# Fitting a minibinder to an arginine-rich transferase surface

How does a small protein grip a surface that is both highly charged and oily? Our target, a 4-phosphopantetheinyl transferase family protein from Myxococcia, mixes flexible arginines with aromatic side chains. A partner must accommodate those charges while shielding the nonpolar surface from water. All structures and binding effects described here come from computation, not from experiments.

Target sequence: MIGNDVVDLGDPESRAEGRHPRFDERVFDEAERALIEASGQPERIRWLLWAAKESAYKAARKADPRTVFAPSRFHTERCADAWLTVGIGDRRFRVDVVMGAGHLHAVARGAADPPAAVHSAVARLPALATGSEAVRQLAIARLSRLLAVAPEELAIRREGRIPALWLRGSRSPADLSLSHHGRFVAFACRLP

Starting binder, 82 residues: MDKEELLESFKKIKKAENPKEFKKALRDFDMWAYDVLENFLKDPEISESEKEAFKKEFKEMLEEIEELIDKFIEKYPDFDFF

Computed backbone of the complex, before any changes:
């Protein structure tokens, strides 16, 4: 199961004045808050930990649709510069993080799942495009090249509440996650 | 937060006019909702009948939210709410 989350660090929602005053208390445990406070770049670490929880939630709910987004219940059990382990109950997720200019991108997979066949990308949102349109086009462009098919042979449409990949009218077994925030769109996909 | 703030958060979900606002309101609600419920149920100064009444109200809010999610998904089939 795969999840992803992109954060635009320059978006008004990512700034201190756009946060609830008790945001850190509600989202993060004591160890996580200590990581934020100890950092030379606390805003980057705050959103890194947030994106890790969000991406892990997206992966978790595919396995259990009753999973709710309650960030305080997703705990960082290990944090390194480029990856984390996030736990909820007895389930564990490996989250890989890429820091970009003004954004970050987290990709979560089950901790026991091999990293092979995971593909991801981030792009800026084009002028005049919606986030949904742009992220689908990004995913189709990258996946059509990886699968060696024409882009017209791929479609992304919802199966229930989850985006799914369709190849020539049939449901692909690929596991797809889409994300959009501010000026950025991102996807992650695990191929079988 | 407290029960009153949770109810205001629920009202924001109901007032949402576009899928971006709806998604944000859902996430804000989910962030606080279960902590508010747990703190209410742990409070020794709140009666068992009040606790049961709030559990019922909370369940009803969740049921209404599920209906709104389905409505928004139907209206905006290409938008990614999750």
């Amino acid at each position: 199961m795969i999840g992803n989350d992109v954060v635009d660090l320059g978006d008004p929602e990512s700034r201190a004045e756009g946060r609830h005053p008790r945001f850190d208390e509600r989202v993060f445990d004591e160890a996580e808050r200590a990581l934020i406070e100890a950092s030379g770049q606390p805003e980057r670490i705050r959103w890194l930990l947030w994106a890790a929880k969000e991406s892990a939630y997206k992966a978790a709910r595919k396995a259990d649709p009753r999973t709710v987004f309650a960030p305080s219940r997703f705990h960082t059990e290990r944090c390194a510069d480029a990856w984390l382990t996030v736990g909820i109950g007895d389930r564990r997720f490996r989250v890989d993080v890429v820091m970009g200019a003004g954004h970050l991108h987290a990709v979560a997979r089950g901790a026991a799942d091999p990293p092979a066949a995971v593909h991801s990308a981030v792009a800026r949102l084009p002028a005049l495009a919606t986030g949904s349109e742009a992220v689908r086009q990004l995913a189709i462009a990258r996946l059509s090249r990886l699968l060696a098919v024409a882009p017209e042979e791929l479609a992304i449409r919802r199966e229930g509440r989850i985006p799914a990949l369709w190849l020539r009218g049939s449901r692909s077994p690929a596991d797809l996650s889409l994300s959009h925030h501010g000026r950025f769109v991102a996807f992650a996909c695990r191929l079988p | 937060m407290d029960k009153e703030e949770l109810l205001e958060s629920f009202k924001k979900i109901k007032k949402a006019e576009n899928p971006k606002e709806f998604k944000k309101a859902l996430r804000d609600f989910d962030m606080w909702a279960y902590d508010v419920l747990e703190n209410f149920l742990k409070d020794p100064e709140i009666s068992e009948s009040e606790k049961e009444a709030f559990k019922k109200e909370f369940k009803e809010m969740l049921e209404e939210i599920e209906e709104l999610i389905d409505k928004f998904i139907e209206k905006y089939p290409d938008f990614d709410f999750f």

The binder meets the site mainly through its second and third helices and its C-terminal tail. Every mutation is in the binder, and each mutant is compared with the template, the best design up to that point.

## Mutant 1: Lys23→Arg/Ile73→Tyr/Phe79→Tyr

Lys23, in helix 2, has no stable partner. Ile73, in helix 3, rests against target Arg158 and Arg161, and the tail's Phe79 makes a backbone hydrogen bond with that same Arg158.

Incorporating these mutations is predicted to boost affinity greatly, and this becomes the template. Tyr73 lies against target Arg158, while Arg23 and Tyr79 graze target His180. Binder Asp35 and Asp80 gain hydrogen bonds to target Ser72 and Ser132, respectively. An aromatic ring may suit arginine's flat guanidinium group, but no single mutation can be credited.

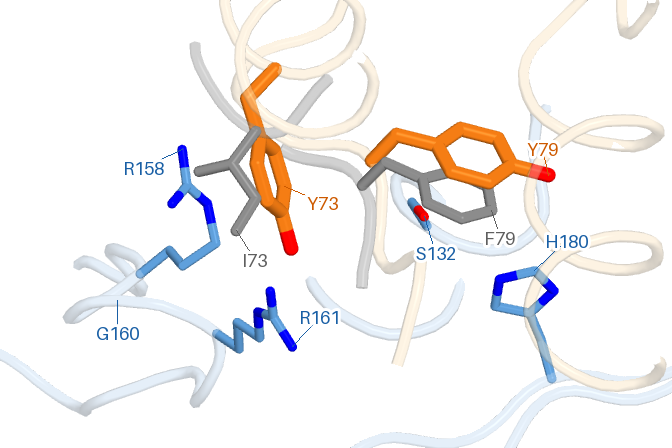
Ile73→Tyr and Phe79→Tyr with target Ser132, Arg158, Arg161 and His180; old side chains are gray, new ones orange and target residues blue. These views use one predicted model apiece and draw its polar contacts as dashes; a bond that most other predictions lack is treated as absent in the text.

## Mutant 2: Asp30→His/Tyr34→Phe/Ala53→Lys

In helix 2, Asp30 skims target Phe69 and Ala70, and Tyr34 leans on target Val68. Ala53, in helix 3, has no lasting contact.

Benchmarked against the template, this variant ranks about equally for predicted binding and is set aside. His30 settles against target Phe69, and Phe34 adds target Ala70 and Arg73. Losses in the tail, including Asp80's side-chain bond to target Ser132, may offset these gains.

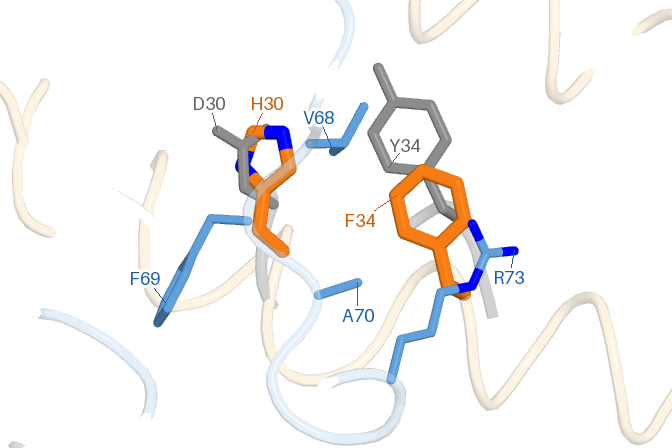
Tyr34→Phe and Asp30→His with target Val68, Phe69, Ala70 and Arg73.

## Mutant 3: Met31→Asp/Tyr34→Phe/Glu38→Arg

Along helix 2, Met31 nestles among target Phe23, Val27, Trp50 and Pro71. Tyr34 touches target Val68, and Glu38 forms a salt bridge with target Arg73.

Were the binder to take on these mutations, the predicted result would be a large loss of binding, so the template stays. The binder can no longer be placed reliably. Burying aspartate in an oily pocket and setting arginine opposite arginine are both plausible causes.

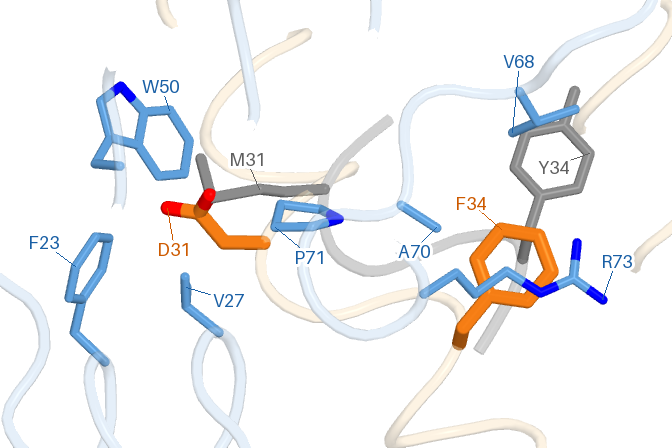
Met31→Asp and Tyr34→Phe with target Phe23, Val27, Trp50, Val68 and Pro71.

## Mutant 4: Lys24→Asp/Glu38→Leu/Asp80→Gln

Lys24, in helix 2, touches target Glu13, and Glu38 pairs with target Arg73. The tail's Asp80 bonds to target Ser132 and Arg136.

Owing to these mutations, the modelled complex weakens sharply, and they are dropped. No trustworthy binding mode emerges. Removing salt-bridging acids while placing an acid near target Glu13 probably spoils the charge match.

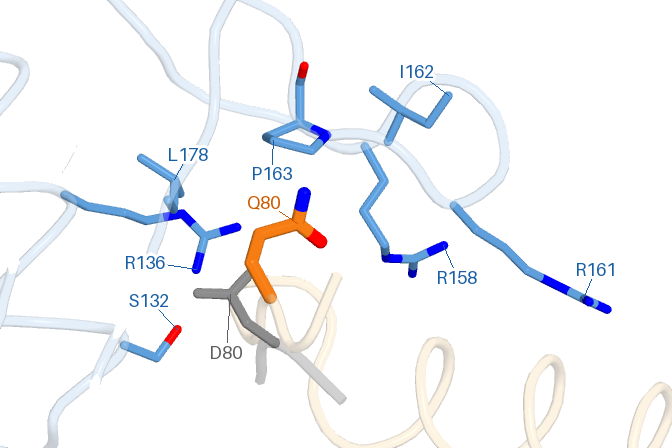
Asp80→Gln with target Ser132, Arg136, Arg158 and Leu178.

## Mutant 5: Asp35→Ser

Asp35, in helix 2, hydrogen-bonds to target Ser72.

Incorporating Asp35→Ser is expected to reduce affinity, so aspartate stays. Serine only brushes target Ser72, suggesting that it is too short to replace a bond that matters in this template.

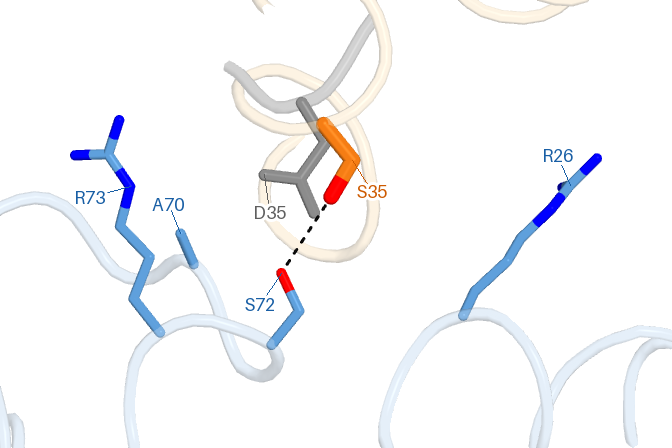
Asp35→Ser with target Arg26, Ala70, Ser72 and Arg73.

## Mutant 6: Tyr73→Phe

The binder's Tyr73 lies against target Arg158.

Benchmarked against the template, the Tyr73→Phe variant ranks lower for predicted binding and is discarded. Phenylalanine keeps that contact and adds target Arg161, while binder Asp80 loses its side-chain bond to target Ser132. The hydroxyl seems useful in these polar surroundings, though the contacts do not show how.

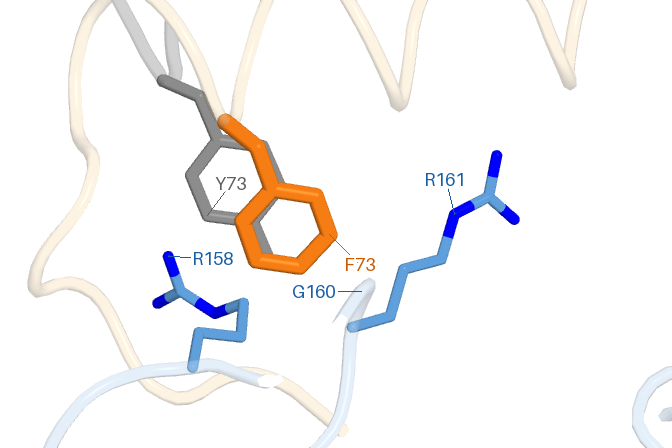
Tyr73→Phe with target Arg158, Gly160 and Arg161.

## Mutant 7: Met1→Ser/Glu5→Phe/Arg27→Glu

Met1 has no regular partner. Glu5, in helix 1, forms a salt bridge with target Arg26, and Arg27, in helix 2, lies along target Trp50.

Were the binder to adopt this set, predicted binding would decline, so the template stands. Phe5 trades the salt bridge for contact with target His20, and Glu27 lands near target Glu54. The lost pairing and the repulsion between acids could each contribute.

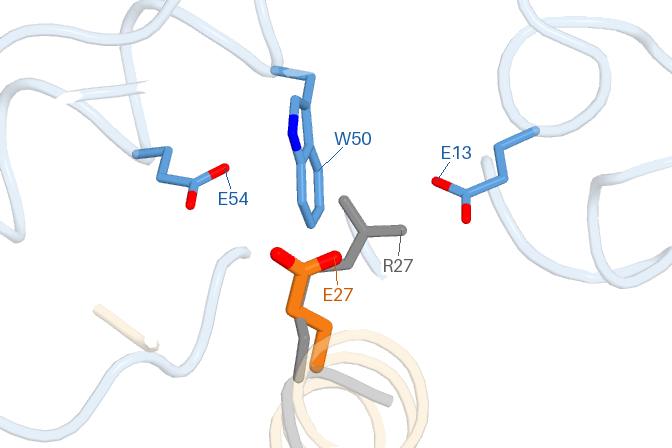
Arg27→Glu with target Glu13, Trp50 and Glu54.

## Mutant 8: Glu38→Lys/Ile69→Leu/Asp78→Glu

Glu38 pairs with target Arg73, and Ile69, in helix 3, just reaches target Arg161. The tail's Asp78 makes a backbone hydrogen bond with target Arg136.

Owing to these mutations, the predicted complex weakens severely, and none is kept. The binder's position becomes uncertain. Charge reversal opposite target Arg73 is an obvious suspect, but the conservative substitutions may matter too.

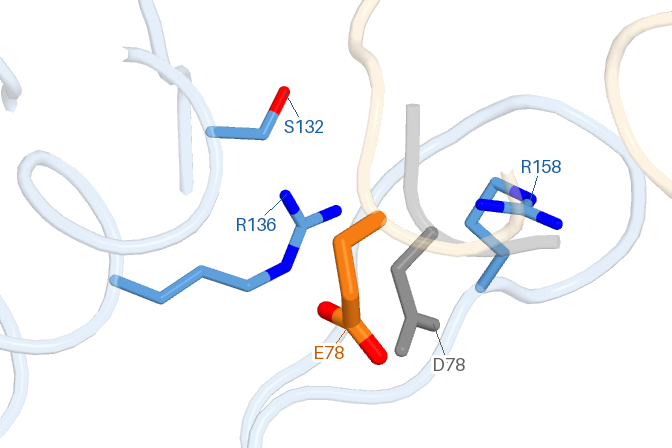
Asp78→Glu with target Ser132, Arg136 and Arg158.

## Mutant 9: Lys11→Glu/Asp30→His/Trp32→Gln

Lys11, in helix 1, has no persistent contact. Asp30 skims target Phe69 and Ala70, while Trp32, also in helix 2, covers target Phe23 and Arg26.

Incorporating these mutations is predicted to boost affinity, giving a new template. His30 meets target Phe69, Gln32 hydrogen-bonds to target Arg26, and Glu11 stays unengaged. Binder Met31 now reaches target His20 and Arg26, although Asp35 and Asp80 lose their bonds to the target's serines. The slimmer glutamine may let helix 2 seat differently, but its effect is not isolated.

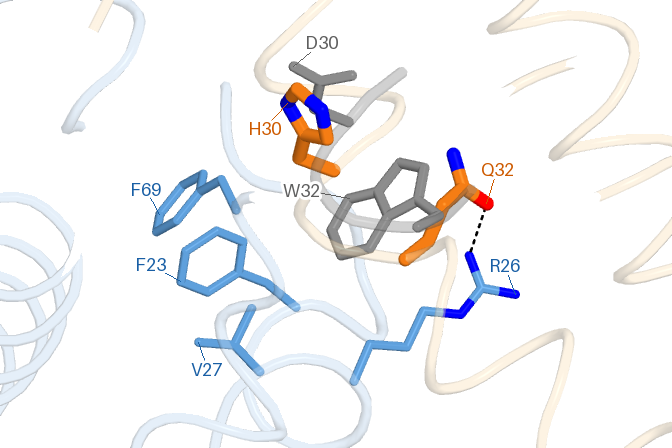
Trp32→Gln and Asp30→His with target Phe23, Arg26, Val27 and Phe69.

## Mutant 10: Ile69→Phe

The binder's Ile69 now rests on target Arg161.

Benchmarked against the template, the Ile69→Phe variant ranks lower in computed binding, so isoleucine stays. The ring retains the same partner, but binder Met31 loses target Trp50 as other contacts rearrange. The extra bulk may shift the binder away from its best fit.

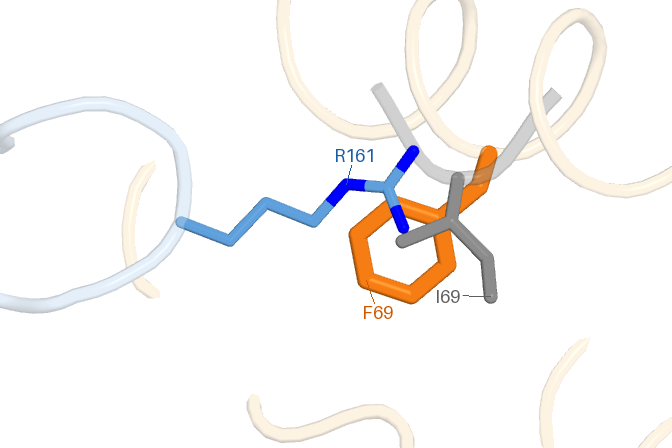
Ile69→Phe with target Arg161.

## Mutant 11: Arg23→Gln/Ile69→Val/Asp78→Glu

Arg23 hydrogen-bonds to target His180, and Ile69 touches target Arg161. Asp78 forms a salt bridge with target Arg136, plus backbone bonds to it and to target Ser132.

Were the binder to take on all three, the expected result would be a steep loss of binding, and they are not retained. Gln23 disengages, Val69 keeps its partner, and Glu78 holds target Ser132 but releases Arg136. Binder Met31 again loses target Trp50. Polar anchors here seem sensitive to reach as well as charge.

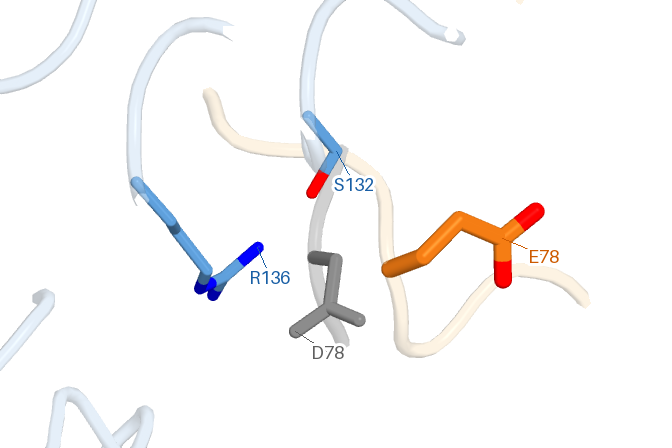
Asp78→Glu with target Ser132 and Arg136.

## Mutant 12: Tyr34→Phe

Tyr34 now sits against target Val68, Ala70 and Arg73.

Owing to Tyr34→Phe, the modelled complex strengthens, and this becomes the template. The ring's partners are unchanged, so the contacts do not explain the gain. Perhaps this largely nonpolar patch offers a hydroxyl little in return for its lost water. Mutants 2 and 3 carried the same change, but other mutations and a different template may have masked it.

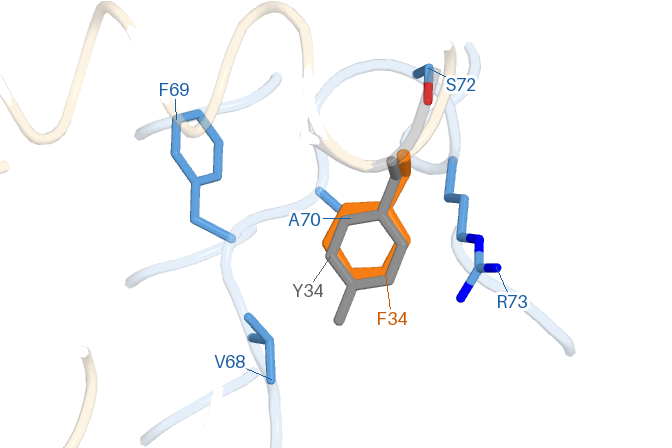
Tyr34→Phe with target Val68, Phe69, Ala70, Ser72 and Arg73.

## Mutant 13: Lys20→Glu/Asp35→Ser/Glu67→Arg

Lys20, in helix 2, and Glu67, in helix 3, lack stable partners. Asp35 now leans on target Arg26.

Incorporating these mutations is predicted to leave affinity essentially unaltered, and the template remains. Glu20 approaches the like-charged target Glu13, Arg67 stays free, and Ser35 keeps target Arg26. Serine may be tolerated now because, unlike in mutant 5, there is no bond to target Ser72 to lose.

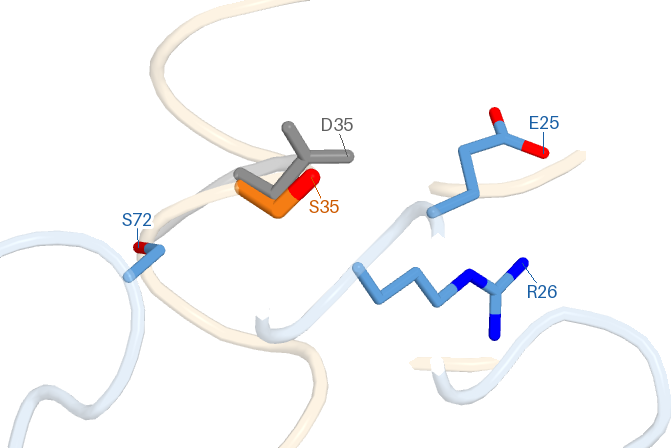
Asp35→Ser with target Glu25, Arg26 and Ser72.

## Mutant 14: Arg27→Phe/Asp35→Ile/Phe82→Tyr

Arg27 bonds to target Glu13 and lies against target Trp47 and Trp50. Asp35 touches target Arg26, and the terminal Phe82 sits among target Tyr57, Lys58 and Phe69.

Benchmarked against the template, this variant ranks lower for predicted binding and is left behind. Phe27 keeps the tryptophans and adds target Phe23, but gives up Glu13. Ile35 adds target Ser72, and Tyr82 keeps its neighbors. A likely cost is losing arginine's ability to serve both an acid and aromatic rings.

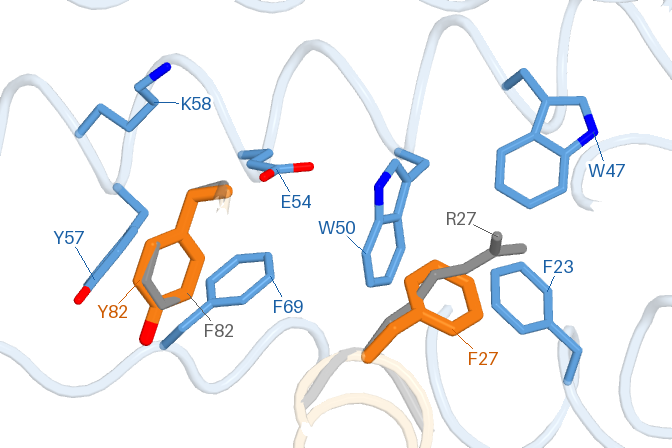
Phe82→Tyr and Arg27→Phe with target Phe23, Trp47, Trp50, Tyr57, Lys58 and Phe69.

## Mutant 15: Glu38→Asp

Glu38 has no consistent partner in this template.

Were the binder to take on Glu38→Asp, predicted binding would hardly change, so glutamate stays. Aspartate forms a salt bridge with target Arg73, but water may compete well enough to cancel the benefit.

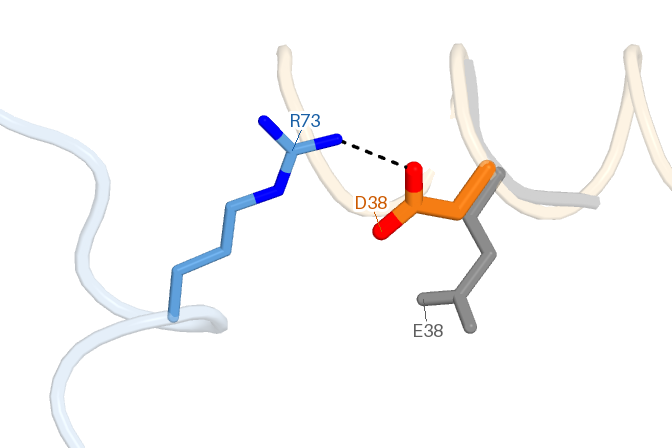
Glu38→Asp with target Arg73.

## Mutant 16: Met1→Ser/Asp35→Ser/Glu38→Asp

Met1 and Glu38 are unengaged, while Asp35 touches target Arg26.

With these mutations, the modelled complex holds about as before, and the template is unchanged. Ser1 stays free, Ser35 adds a backbone bond to target Ser72, and Asp38 pairs with target Arg73. These extra polar links appear to count for little.

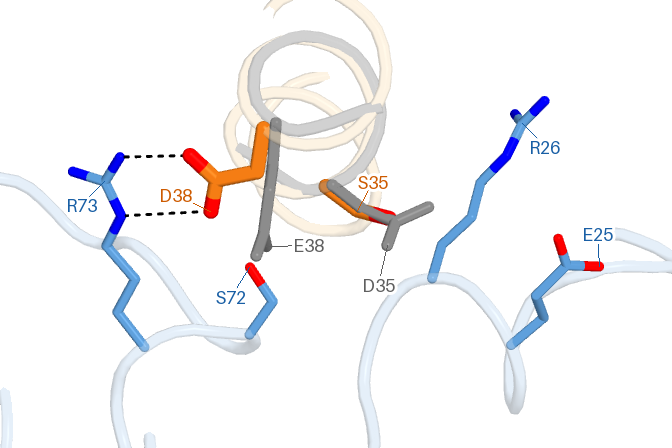
Asp35→Ser and Glu38→Asp with target Glu25, Arg26, Ser72 and Arg73.

## What this target wants

The best design is mutant 12, with a confidently modelled interface and far better predicted binding than the start. It carries Lys11→Glu/Lys23→Arg/Asp30→His/Trp32→Gln/Tyr34→Phe/Ile73→Tyr/Phe79→Tyr.

Final sequence: MDKEELLESFEKIKKAENPKEFRKALRDFHMQAFDVLENFLKDPEISESEKEAFKKEFKEMLEEIEELIDKFYEKYPDYDFF

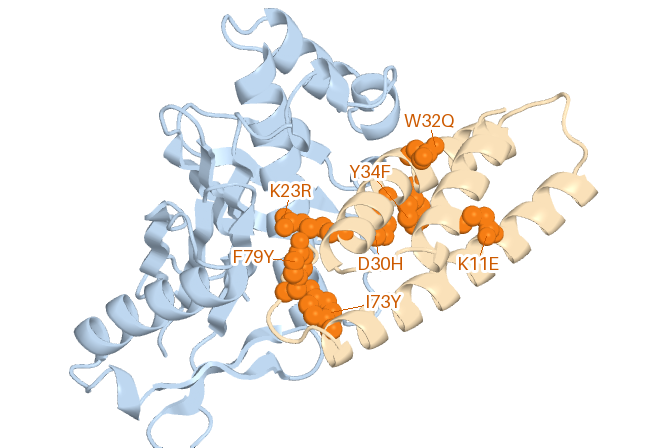
The final complex, with the target pale blue, the binder pale orange and side chains that differ from the start as orange spheres.

The predictions favor a nonpolar center on helix 2, with Met31 against target Phe23, Val27 and Trp50, and Phe34 over target Val68 and Ala70. The binder's His30 and Phe82 both meet target Phe69. Around this center, Arg27 spans target Glu13 and the tryptophans, Arg23 bonds to target His180, and Gln32 bonds to target Arg26.

The target's arginines are met largely by acids: binder Asp2 and Glu5 at Arg26, Glu66 and Asp70 at Arg161, and Asp78 at Arg136. Single mutations support Phe over Tyr at binder position 34, Tyr over Phe at 73, and Ile over Phe at 69. Other preferences are less certain, resting on modelled contacts or combined mutations.

Either acid serves at binder position 38, whereas every mutant without one there fares far worse in the predictions. They also argue against an acid at 31, replacing the arginines at 23 or 27, and lengthening Asp78. Additional contacts alone are no sign of tighter predicted binding.